The target is a peptidyl-prolyl cis-trans isomerase.

Target sequence: MADTQAILKTNRGDITINLFPDHAPETVDNFTGLAEGTKSYDAGNGRTGPFYDGLGFHRVISGFMIQGGCPLGTGTGGPGYTFKDEVNSGLVFDKPYLLAMANAGPGTNGSQFFITVGATSWLNGKHTIFGEVADQAGRDVVDAIATTATGPGDRPVEPVVIESVQVVR

Starting nanobody, numbered sequentially along the chain: QVQLQESGGGLVQAGGSLRLSCAVSGITVSSAFMYWYRQAPGKQRELVAIIDNDGDTYYADSAKGRFTISRDNTKNTVYLQMDNLKPEDTAVYYCNADFMLLGYWGQGTQVTVSS

Backbone model:
């Protein structure tokens, strides 16, 4: 059992994730602080409190990944700051169900993240891996989200919502 | 105002070759991860090839050894050279860009490989 877990409670089921604070300490601290509402942020829209509550998986690509955590729901939003990559930990995208930070290039991590559904080795060294789905129940939920019907921009036709995130220490 | 426009599809006999082009405007191809996907009728869209922002290339198993992704930064265009085509390569081929946390798709170009 990892020391720290996150349970993403979604309208499609719960996803329990083992977080990797030893491999990605700043990234895990950012994610858990945003999730619990203990980290200061400016989402540009007046949002306060637990950052991820009510956000969704707005970009879903079957066979690749599910991406969420944008406070605007558009893919363009973040927490009002950026921070460094943690890509020298020895972790690589050699298996599915890894949790990693979305970014817009080096050192641009904010709030958006993705969970893989296949090996994605072309992302090695470009995205901080900071967790993995802990169990089969969570992997089944991720797979169901990854195959949901999508429209333009890879947006789920029926919204996939993160109702809350519980951090377990 | 990002636009991706595929061209170069068509009808070709098995064993033949086609070169697909993806002309890009609104972003610089060397700043993005550029992908080719394909989708046959009644099937899920599948990844074919990738060229990342550093110019490194990656291929699905079905494409290895037969397909080559490349780009021309001066024309802001991505290519897919497809050799030794098989009937199972028949699909609509889509260009996709991942840039600045956003994804952009072209309209697709039909490739039909006859036996």

All structures and effects on binding described here are computed, so they are informed guesses and have not been measured.

The first mutant is Tyr58Val, in the nanobody's CDR2, where the tyrosine rests against the target's Trp122. It ranks far lower than the parent sequence, which at this point is the starting design. The model cannot place it on the target with any confidence, so there are no new contacts to inspect. Valine is short and branches close to the backbone, and it probably cannot cover the tryptophan as a broad aromatic ring does.

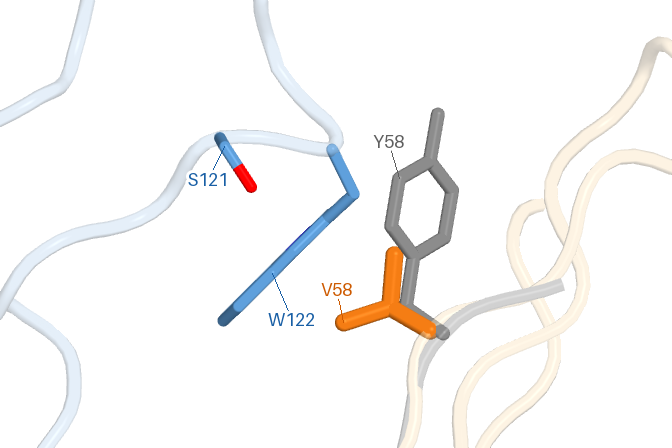
Tyr58Val, laid onto the parent's pose beside target Ser121 and Trp122, with the old side chain in gray, the new one in orange and target residues in blue. Each close-up shows one of several predicted models, with close polar atoms joined by dashes; the discussion ignores those that don't recur across predictions.

Leu102Pro changes a CDR3 residue that lies against Gly75 and Thr76 in a target loop. Predicted affinity decreases sharply, and again no reliable complex emerges. Proline takes away the leucine's reach, removes a backbone NH and restricts the shape of the loop, and any of these could be responsible.

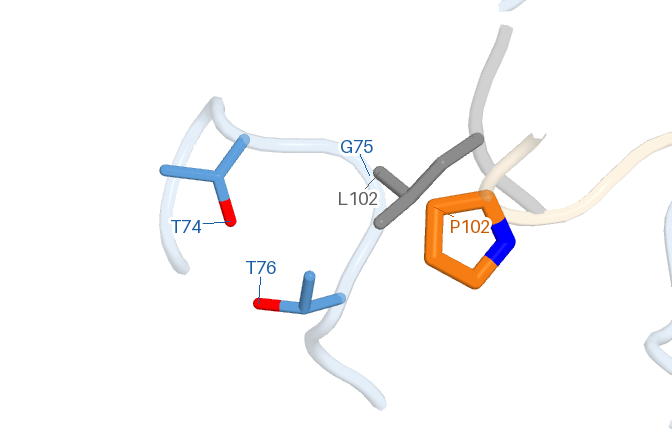
Leu102Pro, shown with target Thr74, Gly75 and Thr76.

In CDR1, Phe33Asn replaces a ring that contacts the target's Trp122, Leu123 and Lys126. This mutant ranks well below the parent, and its position on the target is uncertain. Tryptophan, leucine and the aliphatic stem of lysine offer a largely nonpolar surface, for which a small polar amide is probably a poor partner.

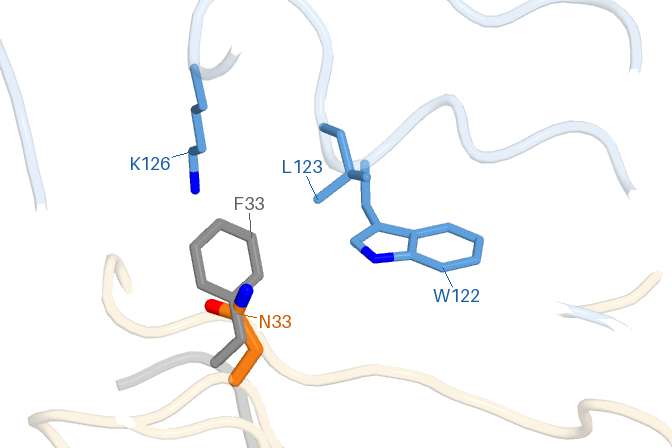
Phe33Asn, shown with target Trp122, Leu123 and Lys126.

Asp52Ser alters a CDR2 residue that only grazes the target's Trp122 and Lys126. The result is a large decrease in predicted affinity. The serine makes no consistent contact with the target, but losing so faint an interaction hardly explains the size of the drop. One possibility is that this position needs more bulk than serine supplies.

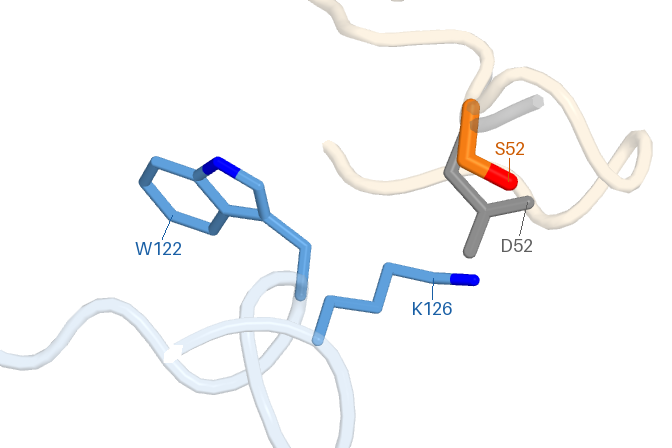
Asp52Ser, shown with target Trp122 and Lys126.

Met100Lys falls in CDR3, where the methionine sits against the target's Ala104. The mutant ranks higher and becomes the parent sequence. Lysine keeps the contact with Ala104 and shows no new salt bridge or hydrogen bond, so the contacts do not account for the gain. It may be that its flexible methylene chain does the methionine's job while the charged tip is more comfortable in water.

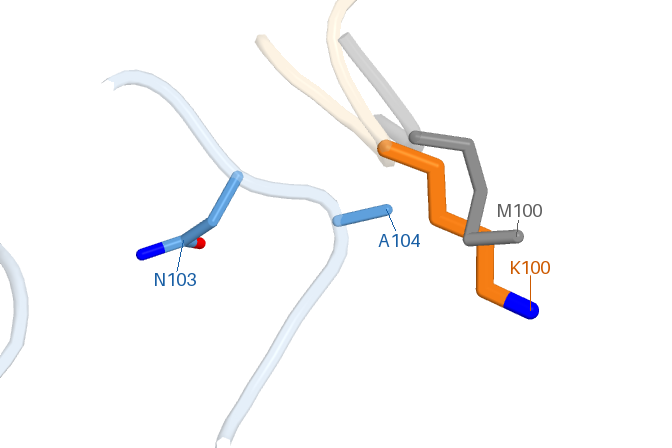
Met100Lys, shown with target Asn103 and Ala104.

Phe33Tyr adds a hydroxyl to the CDR1 ring that meets target Trp122, Leu123 and Lys126. Predicted affinity is essentially unchanged, and the parent keeps its phenylalanine. Tyrosine touches the same residues, with no new hydrogen bond from the hydroxyl. Taken together with the asparagine mutant, this suggests that the aromatic ring is what matters here and that the hydroxyl is merely tolerated.

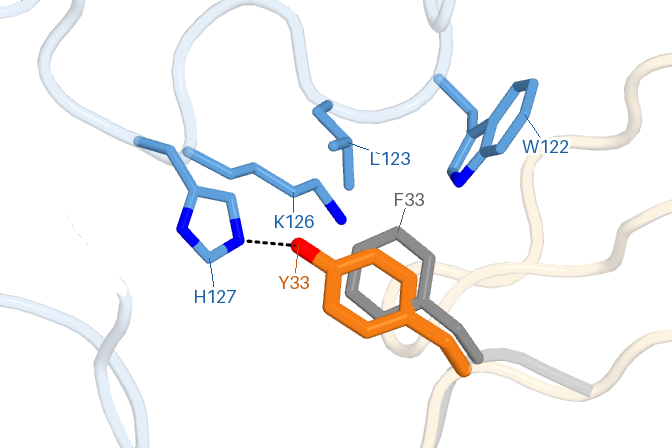
Phe33Tyr, shown with target Trp122, Leu123, Lys126 and His127.

Asn53Asp puts a negative charge on a CDR2 side chain that hydrogen-bonds to the target's Lys126. Predicted affinity increases, and the mutation is carried forward alongside Lys100. The hydrogen bond becomes a salt bridge, so the lysine now pairs with both Asp53 and the nanobody's existing Asp54. Aspartate has nearly the shape of asparagine, which makes charge complementarity the likely source of the gain. Elsewhere, the nanobody's Leu101 picks up a contact with target Gln112, while its Tyr37 loses touch with target Ile61.

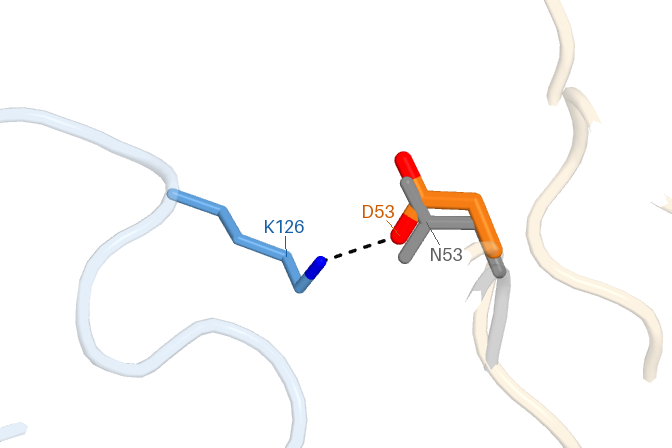
Asn53Asp, shown with target Lys126.

Asp98Ile exchanges the CDR3 aspartate that forms a salt bridge with the target's Arg59 for a branched hydrocarbon. It ranks far lower, and the model settles on no trustworthy arrangement of the two proteins. Isoleucine can neither balance the arginine's charge nor accept its hydrogen bonds, so the salt bridge is probably one of the anchors of the interface.

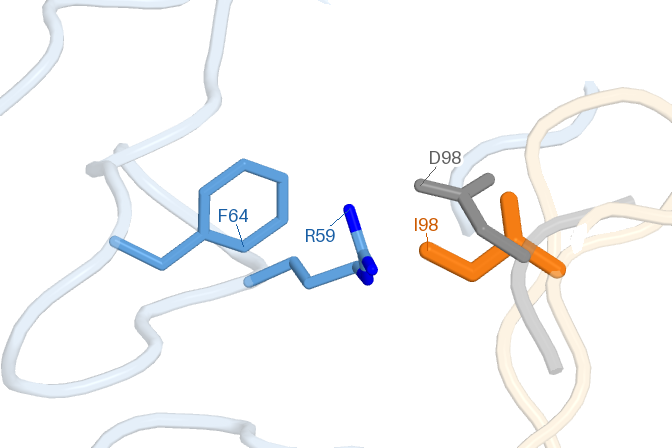
Asp98Ile, shown with target Arg59 and Phe64.

With Tyr58Ser, the CDR2 ring lying against target Trp122 gives way to a small side chain that still carries a hydroxyl. Predicted affinity falls steeply. Serine only brushes the tryptophan, and although the nanobody's Tyr37 regains its contact with target Ile61, that does not make up the difference. A hydroxyl without the ring that carries it appears to be of little use here.

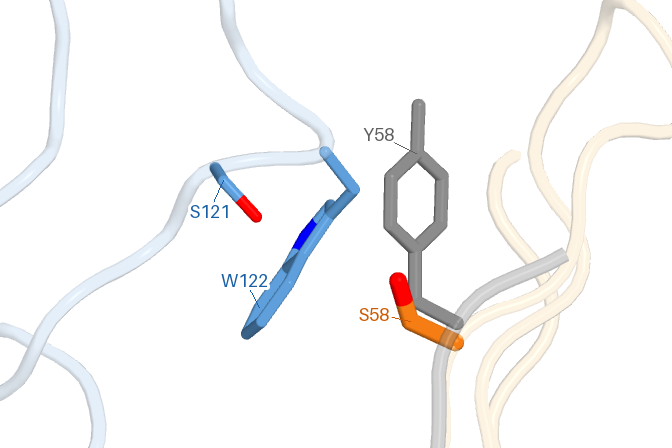
Tyr58Ser, shown with target Ser121 and Trp122.

Tyr58Leu swaps the same partner of Trp122 for a sizeable aliphatic side chain. This mutant also ranks far below the parent. Leucine makes only glancing contact with the target's Ser121 and Trp122. Since valine, serine and leucine all fare badly, neither hydrophobicity nor a hydroxyl seems sufficient, and the position most likely needs the length and flat face of an aromatic ring.

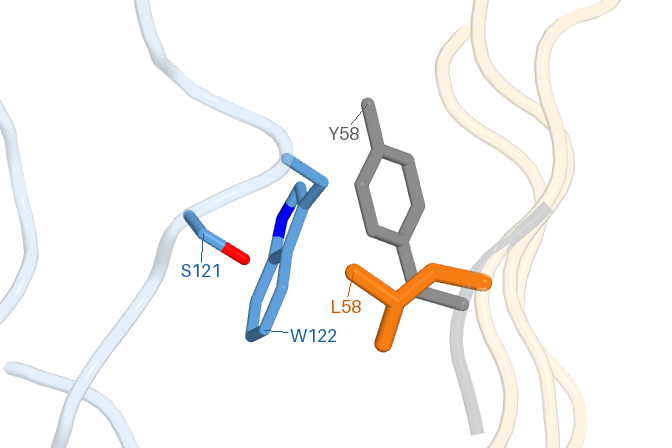
Tyr58Leu, shown with target Ser121 and Trp122.

Tyr35Phe removes the hydroxyl from a CDR1 tyrosine that both leans on the target's Trp122 and hydrogen-bonds to it. Predicted affinity decreases. The phenylalanine ring stays against the tryptophan, but the hydrogen bond is gone, which points fairly directly to that bond as the cause. The contrast with position 33 is useful: the same hydroxyl makes no apparent difference there, but seems to count here, where it has a partner.

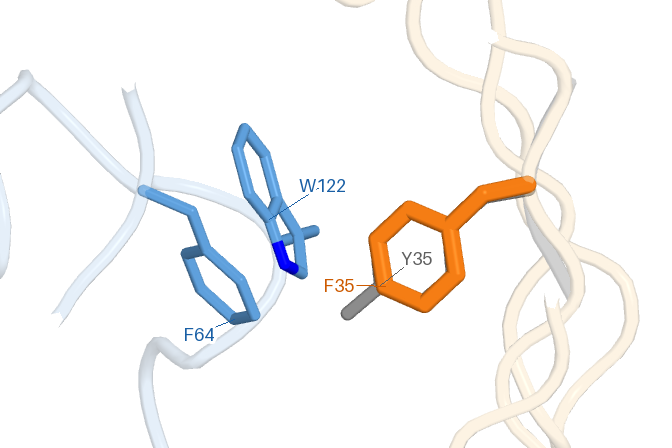
Tyr35Phe, shown with target Phe64 and Trp122.

Leu101Arg changes the CDR3 residue that nestles among the target's Ala102, Asn103, Ala104 and Gln112. The mutant ranks about level with the parent, and leucine is retained. Arginine keeps the contacts with Ala102, Asn103 and Gln112, gives up Ala104 and forms no salt bridge. Its long aliphatic stem can presumably stand in for leucine, with the charge accommodated but bringing no net benefit.

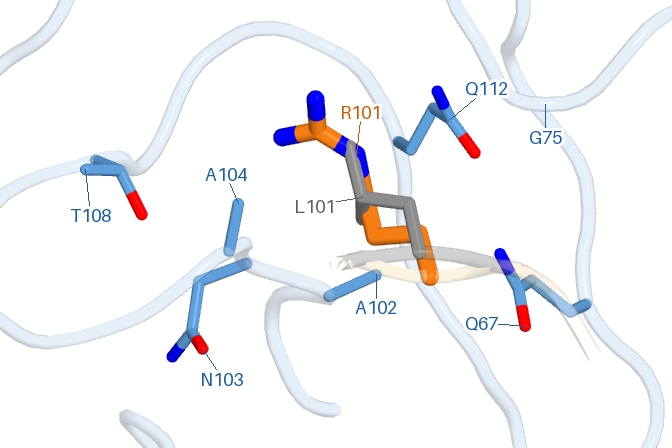
Leu101Arg, shown with target Gln67, Gly75, Ala102, Asn103, Ala104, Thr108 and Gln112.

Gly103Leu introduces a side chain at a CDR3 position that has only marginal contact with the target's Arg59. A large drop in predicted affinity follows, and the model offers no dependable binding mode. There may be no room for leucine so close to the arginine, or the loop may need a backbone conformation that only glycine adopts easily. Either way, a residue with little direct contact is not necessarily free to change.

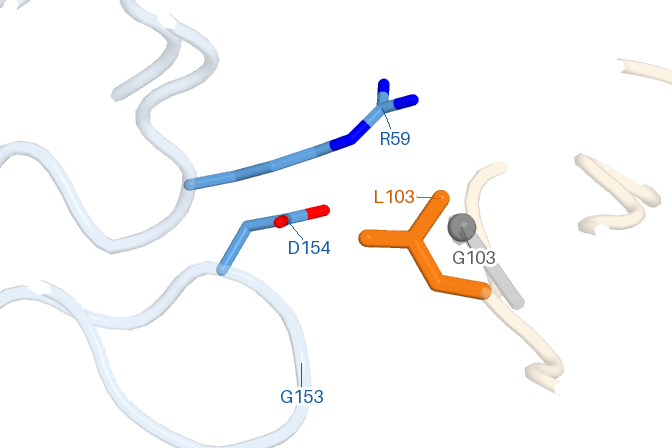
Gly103Leu, shown with target Arg59, Gly153 and Asp154.

Leu102Ala trims the CDR3 leucine that covers target Gly75 and Thr76 down to a methyl group. It ranks lower than the parent. Alanine no longer reaches that loop and makes just a faint contact with the target's Arg59. Because alanine lacks proline's backbone restrictions, the result suggests that the leucine side chain itself contributes, and that the heavier loss with proline includes an additional cost to the loop's shape.

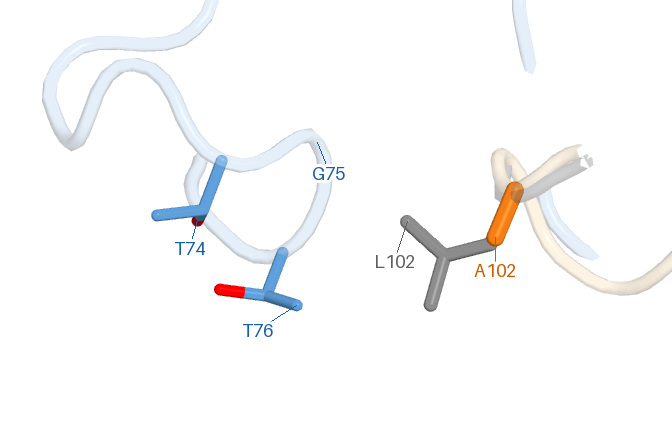
Leu102Ala, shown with target Thr74, Gly75 and Thr76.

Lys100Tyr puts an aromatic ring in place of the CDR3 lysine lying against target Ala104. Predicted affinity decreases by a wide margin. Tyrosine still touches Ala104, as methionine and lysine do, so the contacts again leave the outcome unexplained. A reasonable guess is that the site suits a slender, flexible chain and has trouble accommodating a rigid ring.

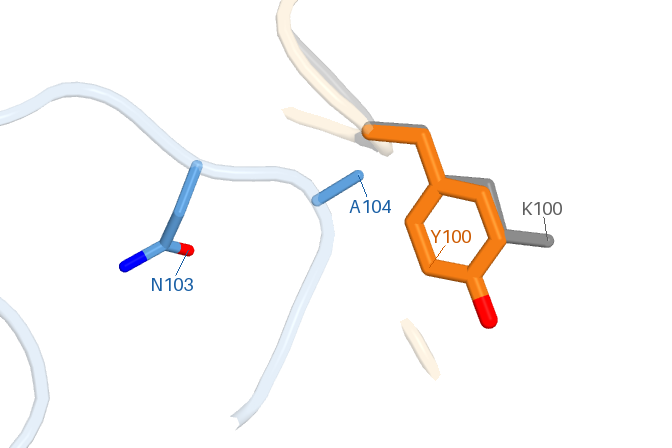
Lys100Tyr, shown with target Asn103 and Ala104.

Leu101Asn offers a short polar side chain where the CDR3 leucine meets target Ala102, Asn103, Ala104 and Gln112. The mutant ranks lower. Asparagine forms hydrogen bonds to the target's Gln67 and Gln112 and stays against Asn103, but it loses both alanines. The new bonds probably do little more than replace those the groups would make with water, and so fail to repay the lost packing. Arginine, which is also polar but has a long nonpolar stem and keeps Ala102, fits this reading.

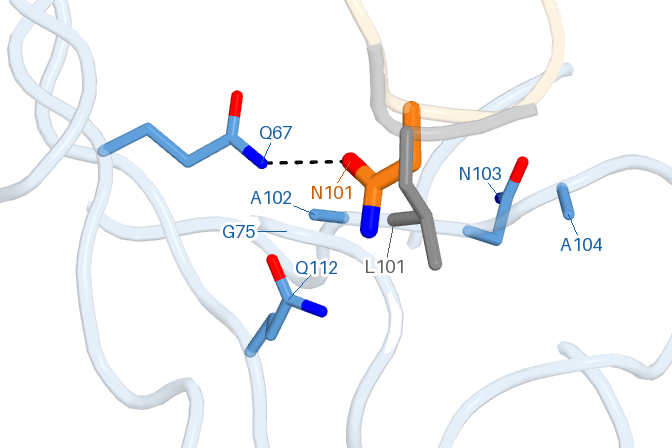
Leu101Asn, shown with target Gln67, Gly75, Ala102, Asn103, Ala104 and Gln112.

Asp52Ile places a hydrophobic side chain at the CDR2 position where aspartate just skims target Trp122 and Lys126. Predicted affinity increases, and this mutant becomes the parent sequence. Isoleucine sits firmly against Trp122, adding to the nonpolar surface around it. In the nanobody's framework, Tyr37 recovers its contact with target Ile61, and Gln44 gains a hydrogen bond to target Ser62. Since serine ranks far lower at this position, albeit in an earlier parent, the benefit probably comes from filling the space beside the tryptophan and not simply from removing a charge.

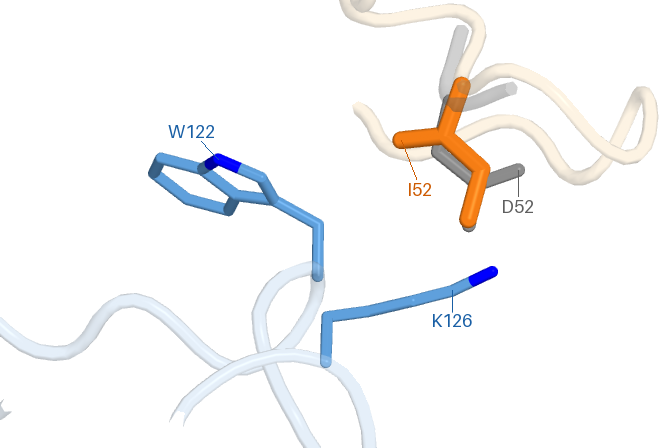
Asp52Ile, shown with target Trp122 and Lys126.

The best design overall is this last parent, Asp52Ile + Asn53Asp + Met100Lys. It ranks far higher than the starting nanobody, and its interface is predicted with confidence.

Final sequence: QVQLQESGGGLVQAGGSLRLSCAVSGITVSSAFMYWYRQAPGKQRELVAIIIDDGDTYYADSAKGRFTISRDNTKNTVYLQMDNLKPEDTAVYYCNADFKLLGYWGQGTQVTVSS

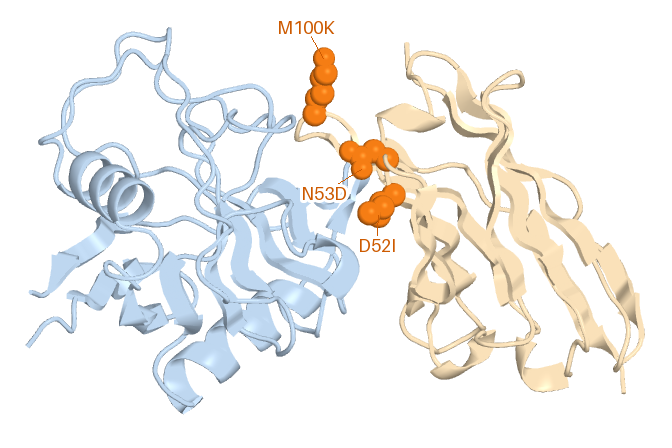
The final complex, with the target in pale blue, the nanobody in pale orange and the side chains of Ile52, Asp53 and Lys100 as orange spheres.

What the predictions favor against this target is, above all, a close aromatic and aliphatic enclosure of its Trp122. On the nanobody, that means phenylalanine or tyrosine at 33, tyrosine with its hydrogen-bonding hydroxyl at 35, tyrosine at 58 and isoleucine at 52, supported by the untested Leu47 and Ile50. They also favor acidic partners for the target's basic residues, with Asp53 and Asp54 facing Lys126, and Asp98 facing Arg59.

Along CDR3, the preference is for a flexible chain at 100, best of all lysine among those tried, against target Ala104. Position 101 suits a side chain with substantial aliphatic surface, leucine or arginine, beside target Ala102, Asn103 and Gln112. Leucine is favored at 102 to reach target Gly75 and Thr76, and glycine at 103. The framework residues Tyr37, Gln44 and Trp105 contact target Ile61, Ser62 and Asp154 respectively, though no mutant tests their worth.

The changes to avoid, by these predictions, are smaller side chains around the target's Trp122, loss of the hydroxyl at nanobody position 35 or the charge at 98, a ring at 100, proline or alanine at 102, and bulk at 103. Trading nonpolar packing for hydrogen bonds at 101 is also expected to weaken binding.